# Designing a minibinder for methylated-DNA--protein-cysteine methyltransferase

The target is methylated-DNA--protein-cysteine methyltransferase from Pseudomonadota.

Target sequence: MTSYQLAKNLPTVTLVAHQGCLIALDWHTQKTHDLLAKLKVKVAVMNSVALSHSIDADAKVLVETITQLKEYQVGQRQVFDMPIAIATGTPFQQKVWQALRQIPYGQTISYAQLAKQVDSPKGFRAVAQANGRNPLSLIIPCHRVIASDGKLGGYTGGVEIKQTLLDIEQASYQR

Starting binder: MTEEEIREVAEELLERFKAERAAGAPPSDFEYKPEGSDDPDDAIYGLASPAEGTLNLAYAGPDYDLYVEDDEVVVEEWQ

Structure prediction before any mutation:
């Protein structure tokens, strides 16, 4: 487990790798701890020095993730390709997260469009809840879902994070 | 909503889904809200999957995950 700061105006993200895969990328450290407790997973907390000296597969995933985040934040990376595992979620939540992964960089869809893609066109609130349960922020791009009028809607950790991510991607939304 | 309230509603929705399927009726989507509640978190959804012939359950609030496993309702505390 390690932390990374994507932008000065944003909180740090908490990163967790387990069994050679990234399993958590989250703006709220407490959500990450609750997730690890639910999964009964214990991980080492590593700073940048410990990561650079480790030959462990999970440490390598964290280093790769940070490298890709650095490229993303400066507009040089559009697609993440580190190994991931989705270790949580109801069957419905996992359907939503798989649909989210299909939204291209710099594009947005509405909550209503996402609900249709998961064969639940009246379930936009359940879809929004599934977005909030996303264990892998950025990688599963829940920030790319906005209201049908172009307004941002909600985001875990606050709308400023969502706005910053969409601005990095040069996506269109109503300020 | 409490865990017990969520479970009772979800079990009723699953029963309705099973009854509709047994009768050969097209599956329905369900939305439950407690009478008089304005809280958007106080909602339970039963979302039929026509392709799979299954019911997807969802709770709108932050405290619980709700789903069907082995034809039984599962309610798990999230935090």
């Amino acid at each position: 487990m390690t932390s990374y700061q994507l932008a000065k105006n944003l909180p740090t993200v908490t990163l967790v790798a387990h069994q050679g895969c990234l399993i958590a990328l989250d703006w709220h450290t407490q959500k990450t701890h609750d997730l690890l407790a639910k999964l009964k997973v214990k991980v080492a907390v590593m700073n940048s020095v410990a990561l650079s000296h480790s030959i462990d597969a999970d440490a390598k995933v964290l280093v790769e993730t940070i490298t890709q985040l650095k490229e993303y934040q400066v507009g040089q990376r559009q697609v993440f390709d580190m190994p991931i595992a989705i270790a949580t979620g109801t069957p419905f939540q996992q359907k939503v997260w798989q649909a989210l992964r299909q939204i291209p960089y710099g594009q947005t869809i509405s909550y209503a469009q996402l609900a249709k893609q998961v064969d639940s066109p009246k379930g936009f609130r359940a879809v929004a809840q599934a977005n909030g349960r996303n264990p892998l922020s950025l990688i599963i791009p829940c920030h790319r879902v906005i209201a049908s009028d172009g307004k941002l809607g909600g985001y875990t950790g606050g709308v400023e994070i969502k706005q910053t991510l969409l601005d990095i991607e040069q996506a269109s939304y109503q300020r | 909503m409490t865990e017990e309230e969520i479970r009772e509603v979800a079990e009723e929705l699953l029963e309705r889904f099973k009854a509709e399927r047994a009768a050969g009726a097209p599956p329905s989507d369900f939305e439950y809200k407690p009478e008089g509640s304005d809280d958007p978190d106080d909602a339970i959804y039963g979302l039929a999957s026509p392709a799979e012939g299954t019911l997807n359950l969802a709770y709108a609030g932050p405290d619980y995950d709700l789903y069907v496993e082995d034809d039984e309702v599962v309610v798990e505390e999230w935090q």

All structures and effects on binding here are computed rather than measured, and reflect how a model judges each predicted interface.

## The strand facing target Phe92

Step 1. What does Tyr45Leu + Leu47Asn do to the starting design?

Prediction: The pair is expected to hurt, so the starting design remains the reference, meaning the best so far. On the binder's second strand, Tyr45 lies against target Arg125 and Ala126, and Leu47 against target Phe92, Ser120 and Gly123. The variant cannot be placed reliably. Polar asparagine may suit the Phe92 surface poorly, though losing the tyrosine ring could also matter.

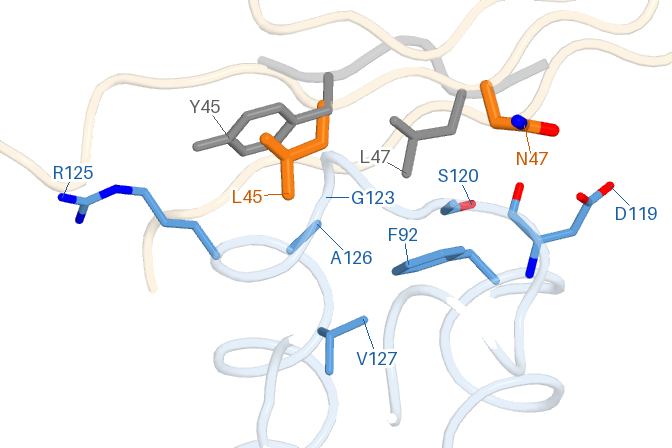
Leu47Asn and Tyr45Leu on the earlier pose near target Phe92 and Arg125, with old side chains gray, new ones orange and target residues blue. Dashes in these pictures mark polar contacts in a single prediction; a bond that most other predictions lack is treated as absent in the text.

Step 2. How does Leu47Lys + Glu77Ala fare?

Prediction: It is predicted to be damaging, leaving the binding arrangement uncertain. Binder Glu77, on the fifth strand, has no lasting target contact to lose. Suspicion therefore falls on the lysine, which brings a charge where leucine covers target Phe92.

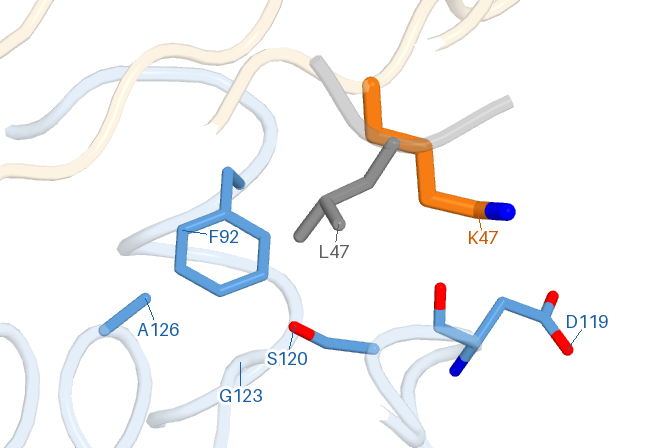
Leu47Lys beside target Phe92, Ser120 and Gly123.

## The polar patch around target Arg133

Step 3. What follows from Asp65Thr + Glu76Ala?

Prediction: A weaker binder is expected, with no dependable placement. Binder Asp65, on the fourth strand, forms salt bridges with target Lys38 and Arg133, hydrogen-bonds to Gln93 and rests on Thr90. Binder Glu76 only grazes target Lys38. Both substitutions remove negative charge facing a positive patch, a plausible cost.

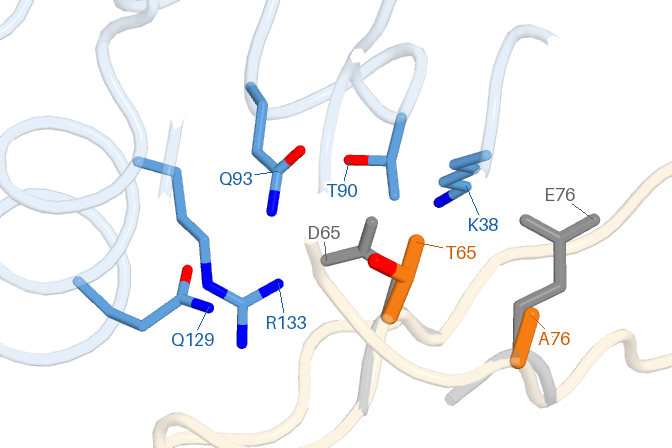
Asp65Thr and Glu76Ala on the earlier pose, near target Lys38, Gln93 and Arg133.

Step 4. What about Glu52Trp + Asp65His?

Prediction: These substitutions are expected to hurt, and no clear complex emerges. Tryptophan cannot reproduce the salt bridge from binder loop residue Glu52 to target Lys95, and histidine lacks the charge that pairs Asp65 with target Arg133. Either could be responsible.

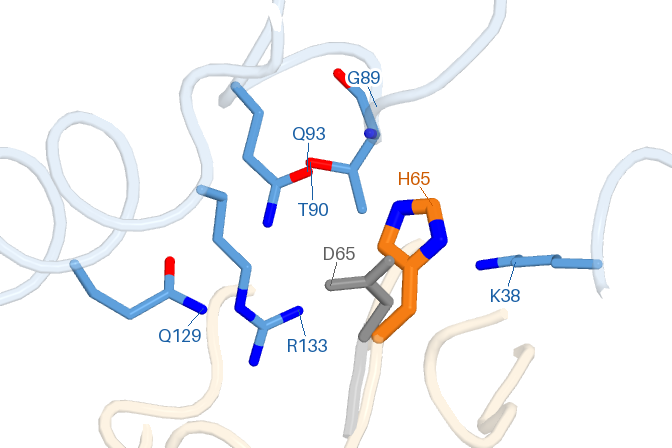
Asp65His on the earlier pose, near target Thr90, Gln93 and Arg133.

Step 5. How does Asp65Glu + Trp78Leu compare?

Prediction: The variant is expected to be a weaker binder, and its position is unresolved. Glutamate keeps the charge but reaches farther, perhaps overshooting aspartate's partners. Leucine also removes the broad ring that binder Trp78 lays against target Arg133, so the longer acid cannot be judged alone.

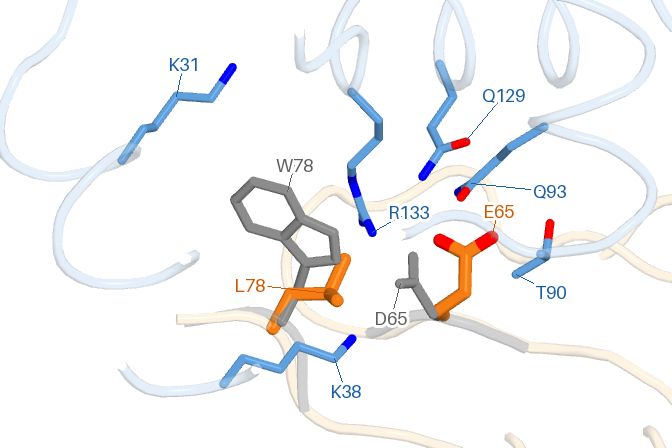
Asp65Glu and Trp78Leu on the earlier pose, near target Lys31, Lys38 and Arg133.

## The binder's C-terminal end

Step 6. What is the effect of Glu52Asp + Gln79Leu?

Prediction: The pair is predicted to be advantageous and becomes the reference. Terminal Gln79 scarcely reaches target Asp34, whereas leucine settles against that helix residue. The binder's Ala60 also gains a backbone hydrogen bond to target Gln129. The shorter Asp52 loses the salt bridge to target Lys95, so better terminal packing is the likelier, though unproven, source of the gain.

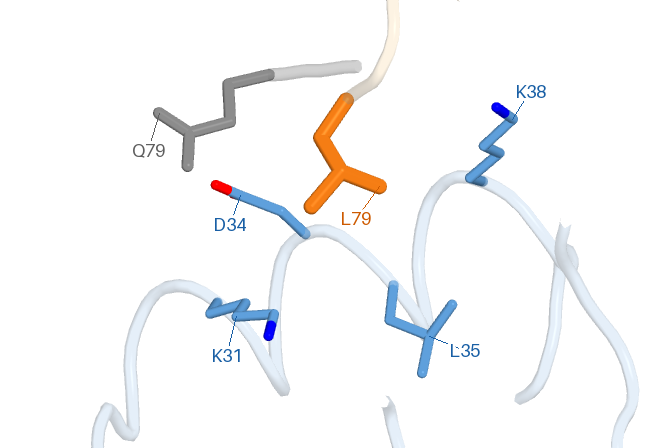
Gln79Leu beside target Lys31, Asp34, Leu35 and Lys38.

Step 7. Where does Trp78Tyr + Leu79Asn lead?

Prediction: It is expected to hurt badly, with no trustworthy pose. In the reference, binder Trp78 presses on target Lys31 and Arg133 and makes a backbone hydrogen bond to Lys38, while binder Leu79 meets target Asp34. A smaller ring and a polar end residue probably cover this surface less well.

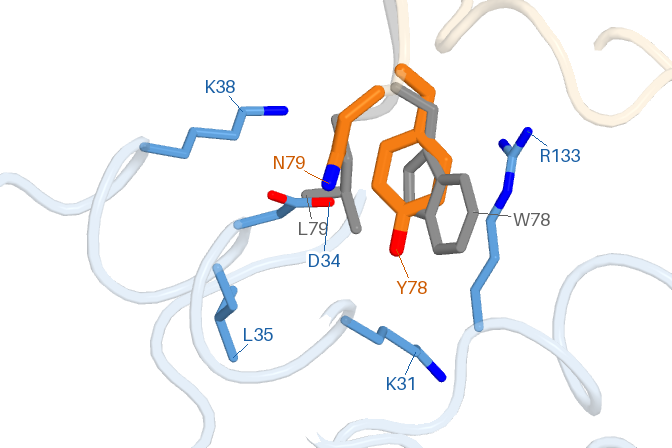
Trp78Tyr and Leu79Asn on the earlier pose, near target Lys31, Asp34 and Arg133.

Step 8. What happens with Asp65Asn + Glu76Phe?

Prediction: A much weaker binder is expected, and it finds no convincing position. Binder Asp65 pairs with target Arg133, and binder Glu76 now pairs with target Lys38. Asparagine keeps aspartate's shape, but neither replacement can form a salt bridge, suggesting that charge matters here.

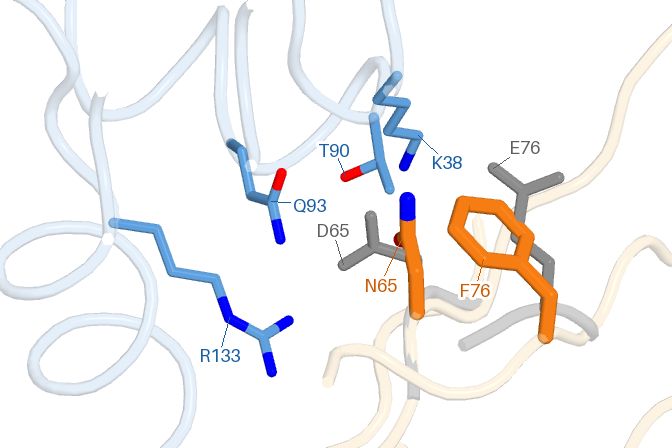
Asp65Asn and Glu76Phe on the earlier pose, near target Lys38 and Arg133.

## The second and third strands

Step 9. What does Tyr45Asp + Pro62Ser bring?

Prediction: The combination is predicted to be highly damaging, and its contacts cannot be trusted. Aspartate removes the ring that binder Tyr45 sets against target Gly123 and Ala126. Binder Pro62 hydrogen-bonds to target Arg133 through its backbone; serine could too, but may loosen the loop. The two effects cannot be separated.

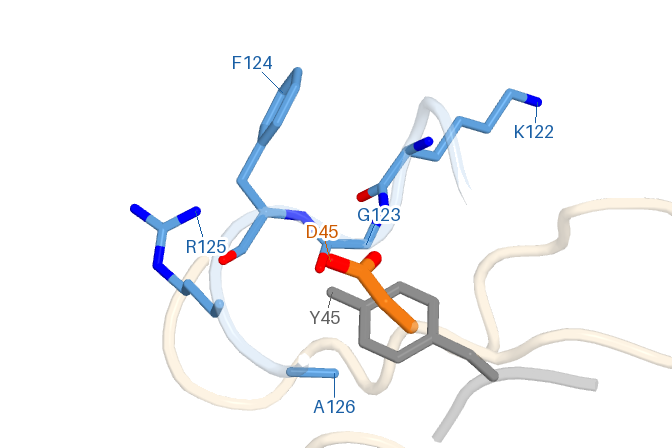
Tyr45Asp on the earlier pose, near target Gly123, Arg125 and Ala126.

Step 10. How does Leu47Val + Leu79Ala perform?

Prediction: Expect a far weaker binder, without a well-defined complex. Both side chains stay nonpolar but shrink. Valine may fall short of target Phe92 and Ser120, and alanine of target Asp34, so reach may matter alongside hydrophobicity.

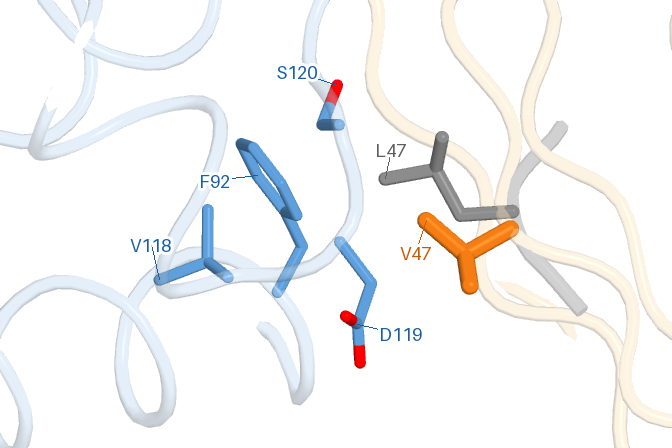
Leu47Val on the earlier pose, near target Phe92 and Ser120.

Step 11. What comes of Ala48Tyr + Asn56Gln?

Prediction: The pair is expected to help greatly and is carried forward as the reference. On the binder's third strand, Asn56 only brushes target Pro91 and Lys95, while the longer glutamine sits against Pro91. Binder Ala48 has no stable contact, and tyrosine just skims target Asp119 and Ser120. These modest changes do not fully explain so large a gain.

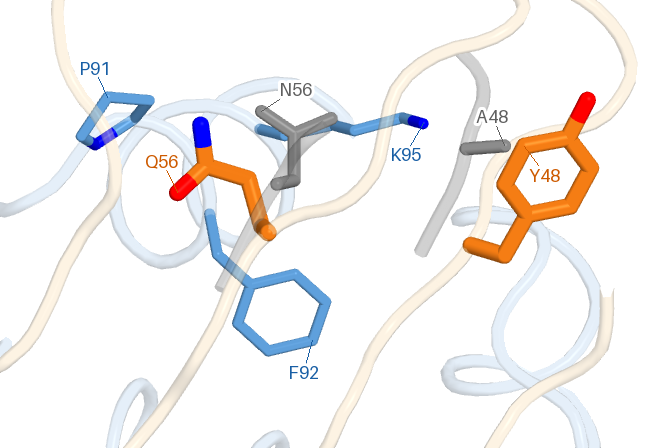
Asn56Gln and Ala48Tyr, with target Pro91, Phe92 and Lys95.

Step 12. And Ala51Leu + Trp78Met?

Prediction: This is predicted to be severely damaging, with no reliable placement. Binder Ala51 sits in a loop just within reach of target Asp119, where leucine might crowd the surface. Flexible methionine also lacks the flat face that tryptophan offers target Lys31 and Arg133.

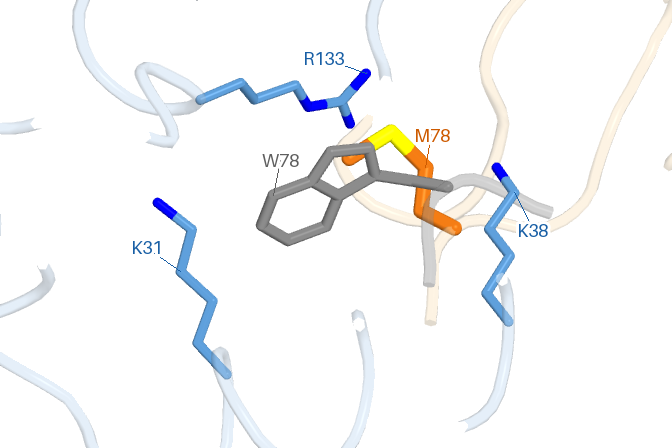
Trp78Met on the earlier pose, near target Lys31, Lys38 and Arg133.

Step 13. What results from Tyr45Leu + Ser49Pro?

Prediction: The substitutions are expected to hurt substantially. Leu45 gives up tyrosine's contact with target Arg125, and Pro49 loses serine's light touch on target Lys95 and Asp119. Binder Glu31, Asp41 and Tyr48 gain packing, but the Leu47 contact with target Phe92, the Tyr59 backbone bond to target Gln129 and the Glu76 salt bridge to target Lys38 disappear. Proline may distort the strand and shift the binder.

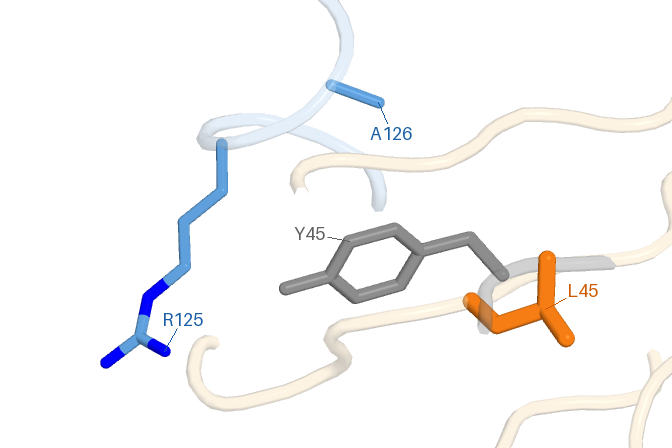
Tyr45Leu beside target Arg125 and Ala126.

Step 14. How does Tyr45Asp + Gln56Tyr turn out?

Prediction: A stronger binder is expected, and it becomes the reference. Asp45 trades packing on target Arg125 for a salt bridge. Tyr56 extends glutamine's contact with target Pro91 to Phe92 and Lys95, a surface suited to a broad ring. Binder Leu47 also meets target Gly123, while binder Ser49 and the Ala51 backbone engage target Asp119. Tyr45Asp also appears in step 9, so its effect seems to depend on the accompanying changes.

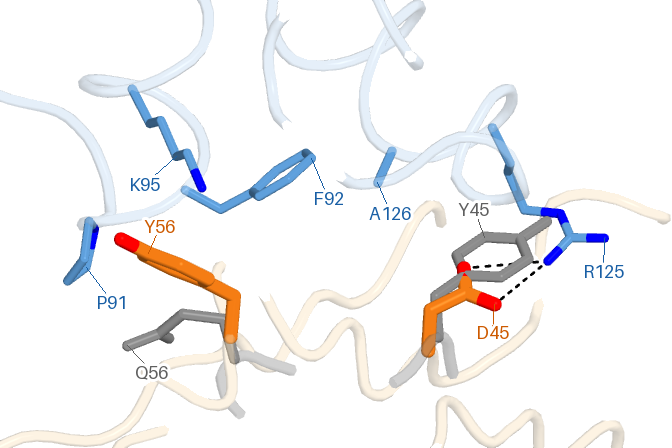
Gln56Tyr and Tyr45Asp, with target Pro91, Phe92, Lys95 and Arg125.

## Strands and loops near target Lys95 and Gln129

Step 15. What does Ser49Lys + Pro62Trp do?

Prediction: It is predicted to be very damaging. Binder Ser49 hydrogen-bonds to target Lys95 and Asp119; lysine forms a salt bridge with Asp119 but brings a like charge near Lys95. Trp62 keeps the backbone bond to target Arg133 and adds packing on Gln129 and Gly132. However, binder Asp45 loses target Arg125, and binder Leu47 moves from target Phe92 and Gly123 to Asp119, as binder Ala58 meets Phe92. The larger side chains apparently displace useful contacts.

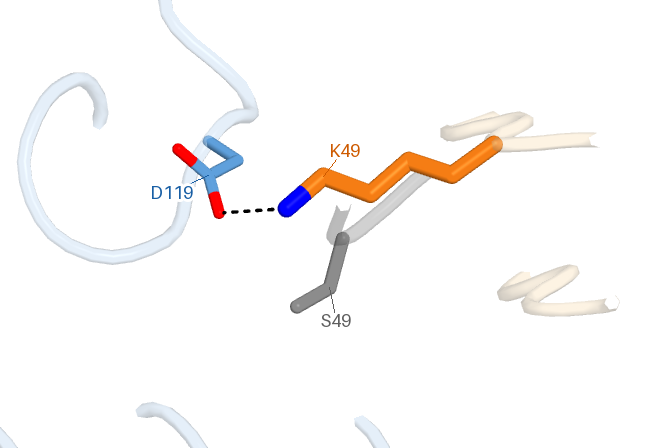
Ser49Lys beside target Asp119, with the old binder laid onto the new pose.

Step 16. What is the outcome of Tyr56Glu + Tyr64Phe?

Prediction: The variant is expected to be a much weaker binder. Glu56 still touches target Phe92 but loses Pro91 and Lys95. Binder Leu47 parts from target Gly123, and binder Ser49 from target Asp119. On the fourth strand, Phe64 turns a marginal contact with target Arg133 into a backbone hydrogen bond, so the missing ring at 56 is the likelier cause.

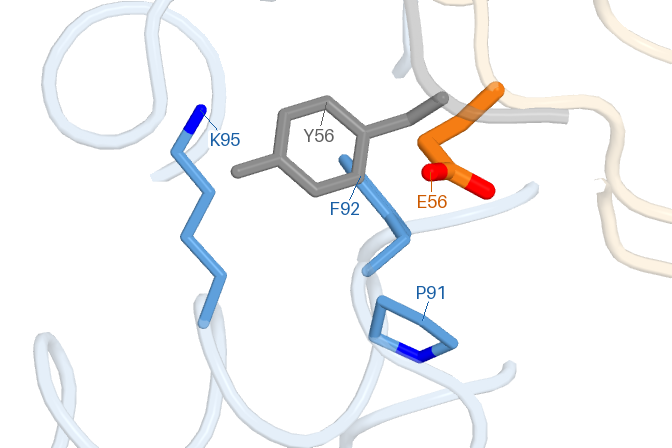
Tyr56Glu beside target Pro91, Phe92 and Lys95.

Step 17. How does Ala60Val + Trp78Leu fare?

Prediction: The pair is expected to hurt considerably, and the reference stands. In its loop, Val60 keeps alanine's packing on target Arg125 and backbone bond to Gln129. Leu78 loses tryptophan's packing on target Lys31 and Arg133, only glancing off Lys38 and Arg133. Binder Glu77 also loses its backbone bond to target Lys38, and binder Leu79 leaves target Lys31 and Leu35. This suggests that tryptophan holds the tail in place.

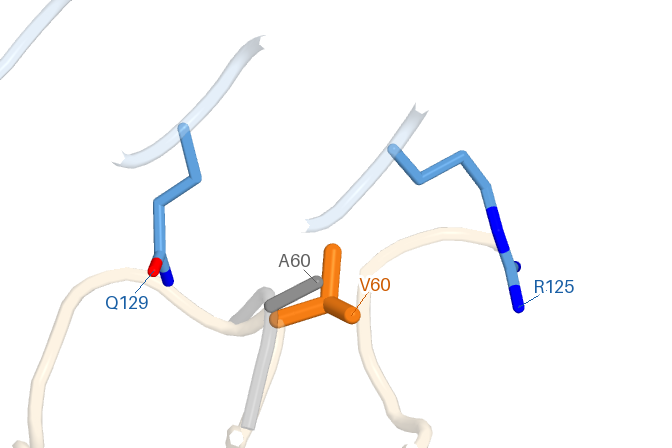
Ala60Val beside target Arg125 and Gln129.

## What this target wants from a binder

The best design comes from step 14 and carries Tyr45Asp + Ala48Tyr + Glu52Asp + Asn56Tyr + Gln79Leu. It is expected to be a far stronger binder than the starting design, and its interface is modelled with confidence.

Final binder: MTEEEIREVAEELLERFKAERAAGAPPSDFEYKPEGSDDPDDAIDGLYSPADGTLYLAYAGPDYDLYVEDDEVVVEEWL

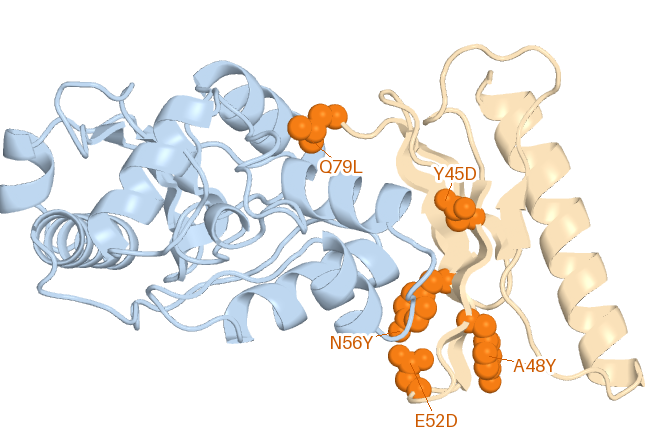
The whole final complex, with the target pale blue, the binder pale orange and side chains that differ from the start as orange spheres.

The predictions favor nonpolar and aromatic cover around target Pro91 and Phe92, supplied by binder Leu47, Tyr56 and Tyr67. At the tail they favor a large ring, Trp78, against target Lys31 and Arg133, with Leu79 along the helix bearing target Asp34 and Leu35.

They also favor acids opposite the target's positive charges: binder Asp65 at Arg133, Glu76 at Lys38, Glu31 and Asp45 at Arg125, and Asp52 at Lys95, a salt bridge present again in the final design. Small, polar binder Ser49 suits target Lys95 and Asp119, while the backbone of binder residues 59 to 62 bonds to target Gln129 and Arg133.

Because every substitution is tested in a pair, single-position lessons remain inferences. The predictions argue against shortening Leu47 or making it polar, replacing Asp65 or Trp78, placing proline or lysine at 49, and exchanging the ring at 56 for an acid.